# Substitutions in a minibinder against a DUF1090 protein

The starting design is an 86-residue, four-helix minibinder. Its third and fourth helices lie against the greasy N-terminal segment of the target, a DUF1090 domain-containing protein from Pseudomonadaceae. Its first two helices reach a more polar surface further along the target's chain.

Target: MSKTLLVALLLAMPVQAQTPAGGQETCADKEQRITERLQQAEAADNQQQVRGLSKALQEMRANCSEAGLAAERGQRIGESEAEVEERRDELAEAIRKGDQEKIDKREGKLAEALKELGEARAE

Starting design: SPEEEERERLLRSIRRALERLYSGERISRAFKRELMDILNQAIRILLADVSPELVSQVKAKIREAVRRRDAEALIQILELFEEVAQ

Modelled complex:
Amino acid sequence: MSKTLLVALLLAMPVQAQTPAGGQETCADKEQRITERLQQAEAADNQQQVRGLSKALQEMRANCSEAGLAAERGQRIGESEAEVEERRDELAEAIRKGDQEKIDKREGKLAEALKELGEARAE
Amino acid sequence: SPEEEERERLLRSIRRALERLYSGERISRAFKRELMDILNQAIRILLADVSPELVSQVKAKIREAVRRRDAEALIQILELFEEVAQ
């Protein structure tokens, strides 16, 4: 594929917002979803996607455990918590310096971090 | 060569990211940062000889796809870069 064609295809691509996936996903749920996508890739004769999905399925079967999924959720929560704490520290510094423009910016960033933490806890 | 080594590392990173997206991994804030890093490297390595105007438009498209957490767009973007990098 030429680089000119690559750029044209990239620029023509639509981008859509996605809603967060809800609920706790089990290992069986993941296997079913990957299998369904693999069937779709096979039906479309998309060999690159078939290869990647087959590998994802193999790795999921070999490595997925309910304890591992729980650990990943906990790690995600912890990372979100750390982000909130960092945003709070930055806001506190901006307030101490009296920099109203930075205060407004840091408040926005803190609000976004709190939203992501709430989403991580709800999963 | 160092350049081919870098291209091969990029290709491996793209493939690992595709596997995560194929499996439906949630696009967390950390994953967004990983995706931006990979895609910035892809632009630098694979689009080095493309005009700055077009590169700027590609960067804007990529930033939008990552900001929106659009897994299908990100899959398509990464698959296109993978094909060029092979």

All structures and binding effects here are a prediction model's estimates, and none has been measured. Each variant is built on and compared with the template, the best design so far. Residues belong to the binder unless marked as the target's.

1. Is Arg29Leu with Lys61Gln beneficial, detrimental or neutral? Detrimental, by prediction. In the template, Arg29 on helix 2 forms salt bridges with target Glu83 and Glu116, while Lys61 on helix 3 hydrogen-bonds to the backbone of target Leu11 and Met13. Both positive charges go, and the variant finds no reliable placement. Either substitution could be responsible.

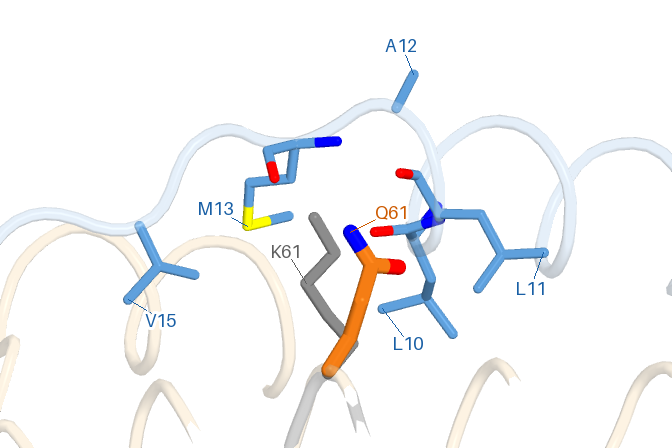
Lys61Gln, overlaid on the template's pose near target Leu11, Met13 and Val15, with the old side chain gray, the new one orange and target residues blue. The close-ups each come from a single predicted structure, whose polar contacts are dashed; the description keeps to bonds found in a majority of the models.

2. How do Tyr22Arg, Arg68Ala and Arg69Gly affect affinity? Predicted affinity decreases, and the pose becomes uncertain. Tyr22 on helix 1 rests on target Gln49, Gly52 and Leu53, a surface that plausibly suits a flat ring. Arg68 lies along target Val15 to Ala17, and Arg69 pairs with target Glu116. Three contacting side chains change at once, so the blame cannot be assigned.

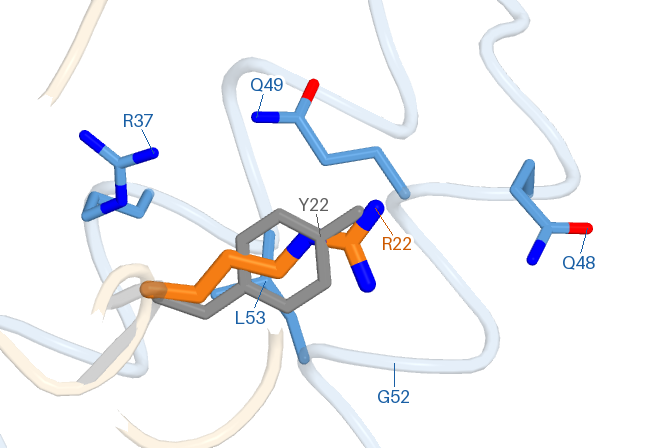
Tyr22Arg, overlaid on the template's pose near target Gln49, Gly52 and Leu53.

3. Would Glu19Lys, Arg68Ile and Phe81Glu be worth keeping? No, modelled binding declines sharply, with no dependable pose. Lys19 would face target Lys55, turning a salt bridge into repulsion. Glu81 would put a charge where helix 4's phenylalanine meets target Leu6 and Leu10. Both look costly, though neither is separated from the change at 68.

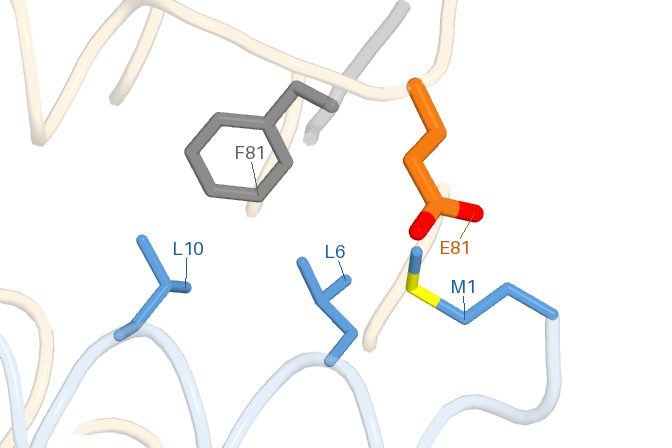
Phe81Glu, overlaid on the template's pose near target Leu6 and Leu10.

4. Should Ala73Leu go into affinity maturation? It is optional, as predicted binding seems unaffected. The alanine on helix 4 only grazes the target, whereas leucine reaches target Met13 and Val15. However, Ala65 loses target Val15 and Ile77 loses target Met13, so the added bulk seems merely to redistribute packing. The template stays.

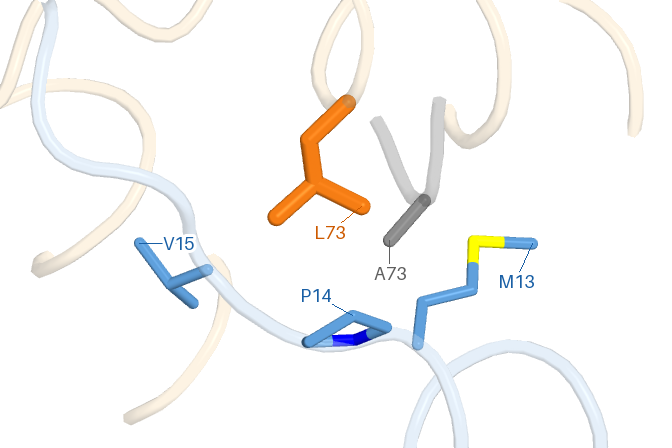
Ala73Leu beside target Met13, Pro14 and Val15.

5. Does Tyr22Arg with Glu64Leu weaken or strengthen the association? It weakens it in the model, and no clear pose emerges. Glu64 on helix 3 touches target Val15, which seems a reasonable neighbor for leucine. Any benefit is hidden in a variant that also gives up the ring at 22.

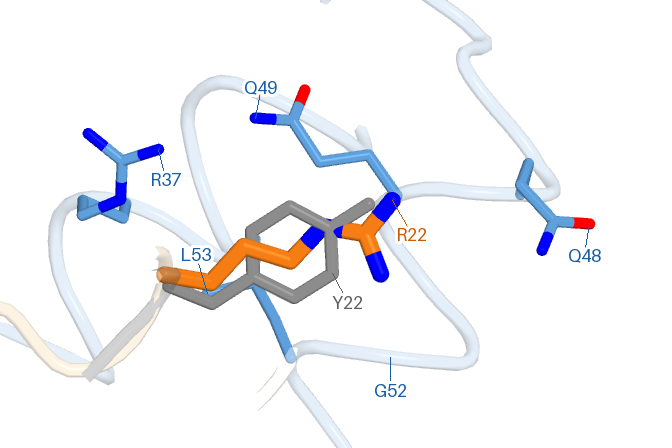
Tyr22Arg, overlaid on the template's pose near target Gly52 and Leu53.

6. Are Tyr22Arg, Arg26Pro and Ala71Val likely to make the binder stickier? No, it is predicted to be less sticky, and its placement is unresolved. Proline removes a positive charge near target Arg76 but also constrains the loop after helix 1. Ala71, on helix 4, has no consistent target contact to lose.

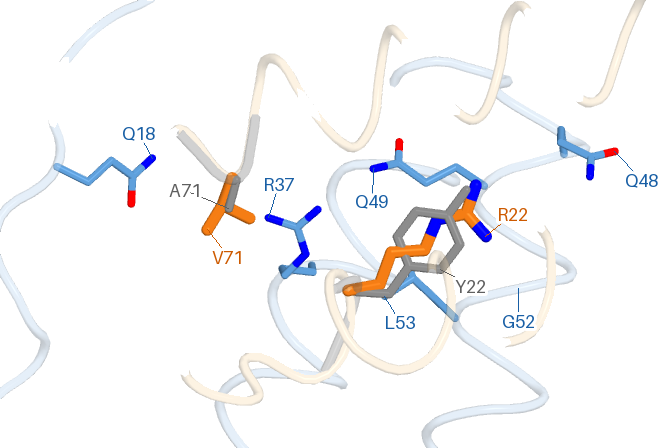
Tyr22Arg and Ala71Val, overlaid on the template's pose with target Gln18, Arg37, Gly52 and Leu53.

7. Which label fits Tyr22Arg, Arg68Ser and Glu83Lys: beneficial, detrimental or neutral? The prediction is detrimental, again without a trustworthy pose. Serine probably has too little reach to replace Arg68 along target Val15 to Ala17, and Lys83 reverses a charge beside target Met1. Their effects are confounded with that of Arg22.

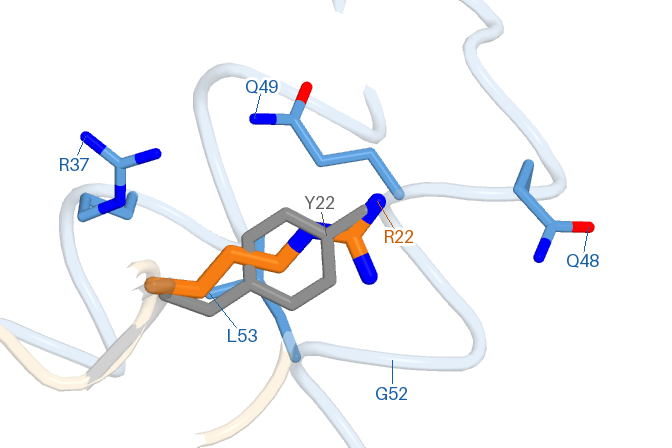
Tyr22Arg, overlaid on the template's pose near target Arg37, Gln49 and Leu53.

8. What does Glu19Asp do to affinity? It has no discernible computed effect. The shorter acid on helix 1 keeps the salt bridge to target Lys55 but no longer packs against it. Charge appears sufficient in this template, which is retained.

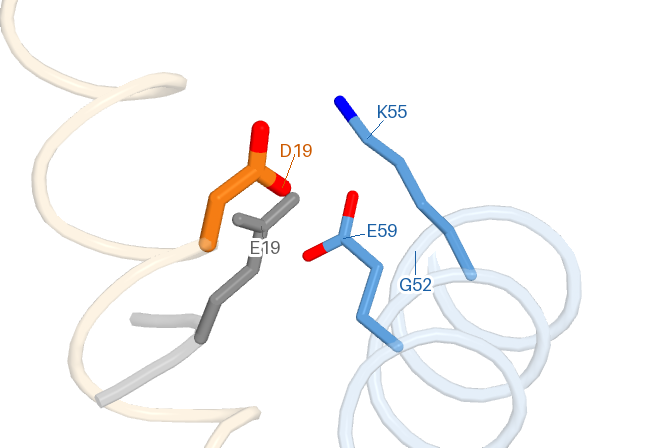
Glu19Asp beside target Gly52, Lys55 and Glu59.

9. If Tyr22Arg and Ala71Val were adopted, would they be worth keeping? No, predicted binding declines and the pose is unsettled, even with Arg26 intact. Every variant carrying Arg22 has fared worse, suggesting that target Gly52 and Leu53 prefer the ring to a flexible cation. Tyr22Arg is never tested alone, however.

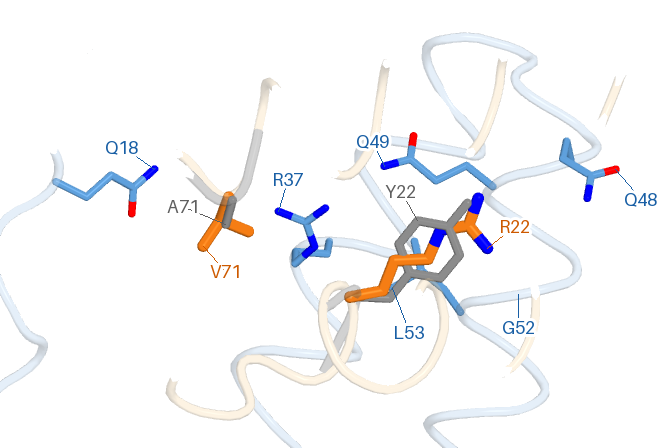
Tyr22Arg and Ala71Val, overlaid on the template's pose with target Gln18, Gln49, Gly52 and Leu53.

10. Should Asp49Glu and Val84Ser go forward for maturation? Yes, they seem to boost predicted binding, and this variant becomes the template. The contacts do not explain why. Position 49, in the loop after helix 2, loses its salt bridge to target Lys3, and Ser84 gives up most of valine's contact with target Met1 and Leu6. Leu47 and Val50 do gain packing on target Leu6 and Lys3 respectively, but other contacts disappear.

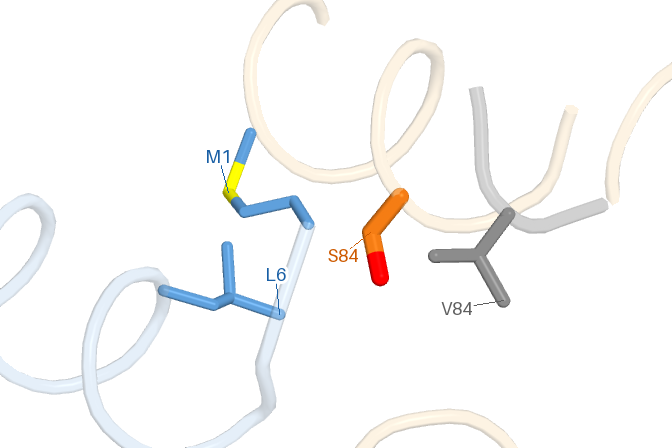
Val84Ser beside target Met1 and Leu6.

11. Do Tyr22Phe, Val50Met and Phe81Gly weaken or strengthen the association? They weaken it greatly in the model, leaving no credible pose. Phe22 keeps the ring, and Met50 remains hydrophobic beside target Val7. Gly81 removes the whole side chain from target Leu6 and Leu10 and may destabilize helix 4. It is the likeliest cause, since the variant with Glu81 also fell steeply, but neither is isolated.

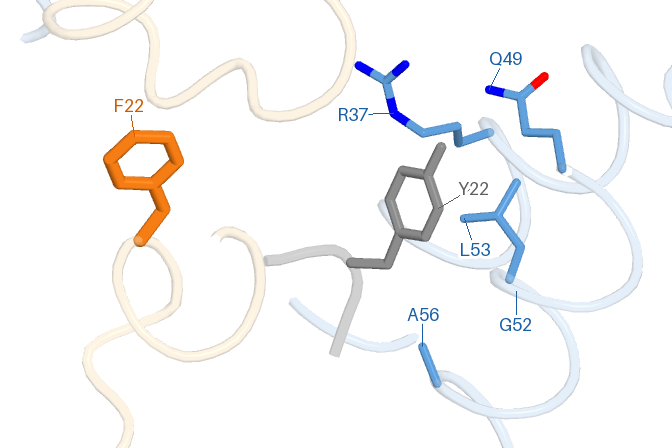
Tyr22Phe, overlaid on the template's pose near target Arg37, Gly52 and Leu53.

12. Is Glu72Met likely to make the binder stickier? No, it is expected to be far less sticky, and its position on the target becomes doubtful. Glu72 on helix 4 forms a salt bridge with target Arg37, which neutral methionine cannot do. As this is the only substitution, that charge pair probably anchors the interface.

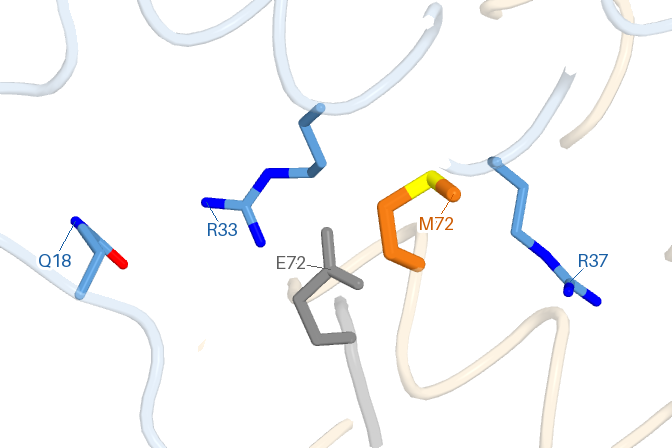
Glu72Met with target Gln18, Arg33 and Arg37.

13. Is Arg26Tyr beneficial, detrimental or neutral? Strongly beneficial, by prediction. Arg26 holds a positive charge against target Arg76. Tyrosine removes that pairing, lies against target Glu72, Gln75, Arg76 and Glu79, and hydrogen-bonds to the last of these. Arg29 and Arg69 also shift toward target Glu79. Relieved repulsion and broader packing plausibly both contribute, and this becomes the template.

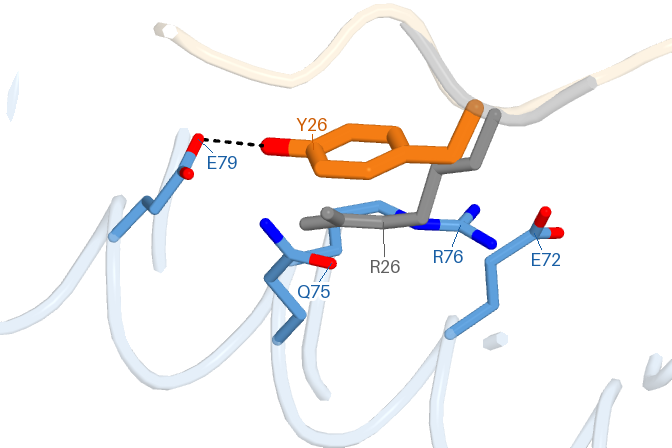
Arg26Tyr beside target Glu72, Gln75, Arg76 and Glu79.

14. How does Asp70Thr affect affinity? Computed affinity drops steeply, and no firm pose remains. Asp70, in the loop before helix 4, touches target Gln16 and hydrogen-bonds to its backbone. A carboxylate is a good acceptor for a backbone NH, and neutral, branched threonine presumably cannot reproduce that geometry.

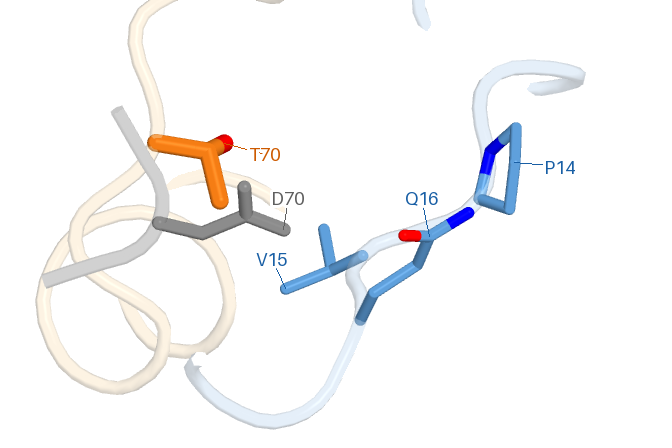
Asp70Thr, overlaid on the template's pose near target Pro14, Val15 and Gln16.

15. Would Glu19Asp be worth keeping in the present template? No, modelled binding declines sharply. Asp19 gains a salt bridge to target Lys55, but Tyr26 loses its packing on target Glu72 and Gln75 and its hydrogen bond to target Glu79. The shorter acid may pull the binder out of the position Tyr26 needs. That would explain why it was harmless before the tyrosine arrived.

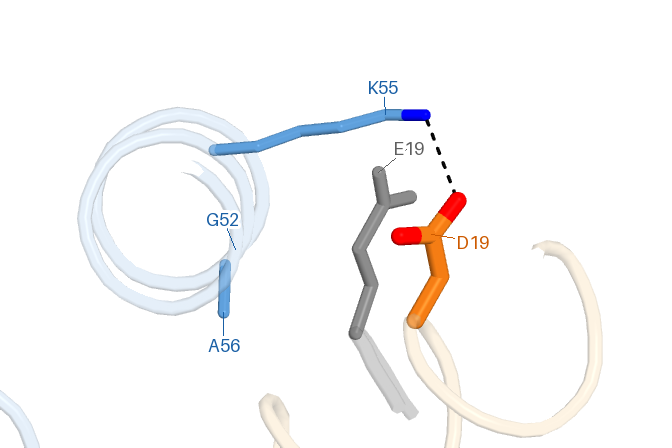
Glu19Asp beside target Gly52, Lys55 and Ala56.

16. Should Ala73Leu and Glu83Met enter a maturation round? They are optional, with predicted binding about level. Met83 touches target Met1, as glutamate did. Leu73 gains target Met13, while Lys61 and Ala65 lose target Val15. Again contacts seem simply to be traded, and the template stands.

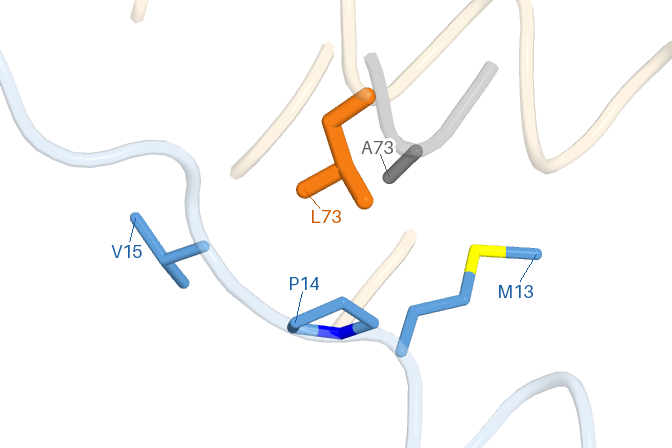
Ala73Leu near target Met13, Pro14 and Val15.

17. Do Ser23Gly, Glu83Met and Ser84Val weaken or strengthen the association? They strengthen it in the model and are carried forward. Gly23, on helix 1, loses a backbone hydrogen bond to target Lys30 and sits lightly by target Ile34 and Ala56. Val84 restores packing on target Met1 and Leu6, Met83 offers target Met1 a nonpolar partner, and Leu46 regains a backbone hydrogen bond to target Lys3. A greasier end to helix 4 may help, but no single substitution can take the credit.

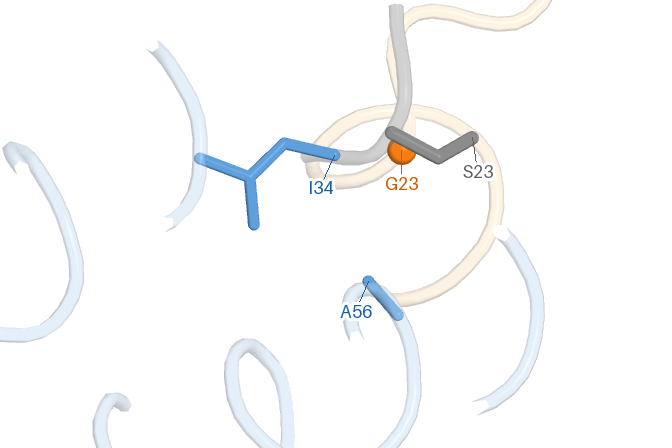
Ser23Gly beside target Ile34 and Ala56.

18. Is Arg69Tyr likely to make the binder stickier? No, the prediction is less sticky, so the template is kept. From the loop after helix 3, Arg69 forms a salt bridge with target Glu79, whereas tyrosine only brushes target Gln18. Tyr26 and Leu46 also lose backbone hydrogen bonds. New contacts around helix 1 apparently do not compensate.

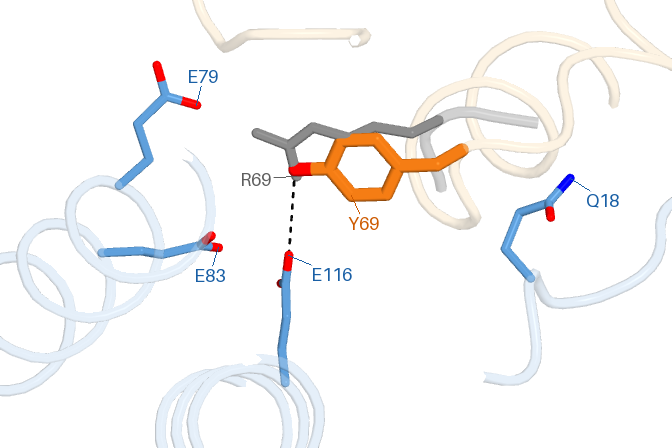
Arg69Tyr with target Gln18, Glu79, Glu83 and Glu116.

The best design is variant 17, which differs from the start by Ser23Gly, Arg26Tyr, Asp49Glu and Glu83Met. Its predicted binding is far better, and its interface is modelled with confidence. Glu49 now forms a salt bridge with target Lys3.

Final design: SPEEEERERLLRSIRRALERLYGGEYISRAFKRELMDILNQAIRILLAEVSPELVSQVKAKIREAVRRRDAEALIQILELFEMVAQ

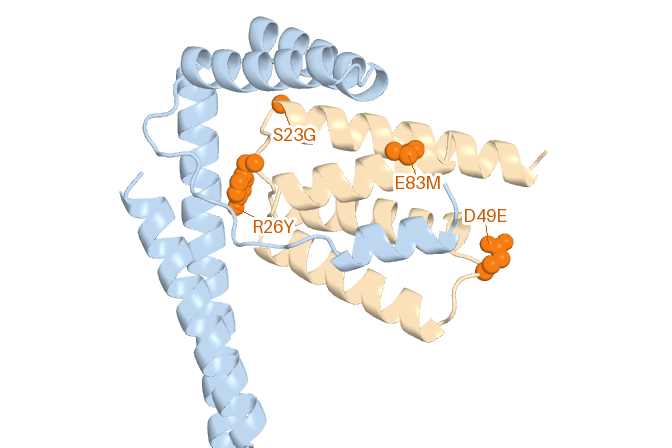
The final complex, with the target pale blue, the binder pale orange and side chains that differ from the start as orange spheres.

For this target, the predictions favor hydrophobic cover of the N-terminal segment, held in place by specific polar contacts. Val50, Leu54, Val58, Ile77, Leu80, Phe81 and Val84 supply that cover, and Lys61 bonds to the adjoining target backbone.

Single substitutions give the clearest guidance. They favor tyrosine at 26 against target Arg76 and Glu79, glutamate at 72 for target Arg37, aspartate at 70 for the backbone of target Gln16, and arginine at 69 for target Glu79. With Tyr26 present, they also favor the longer acid, glutamate, at 19. Combined substitutions suggest, less firmly, keeping aromatic rings at 22 and 81.

The predictions argue against placing a positive charge beside target Arg76, neutralizing the acids at 70 and 72, or putting a charge or a gap against target Leu6 and Leu10. Extra bulk at 73 brings no predicted gain, and even a conservative substitution needs rechecking once the template changes.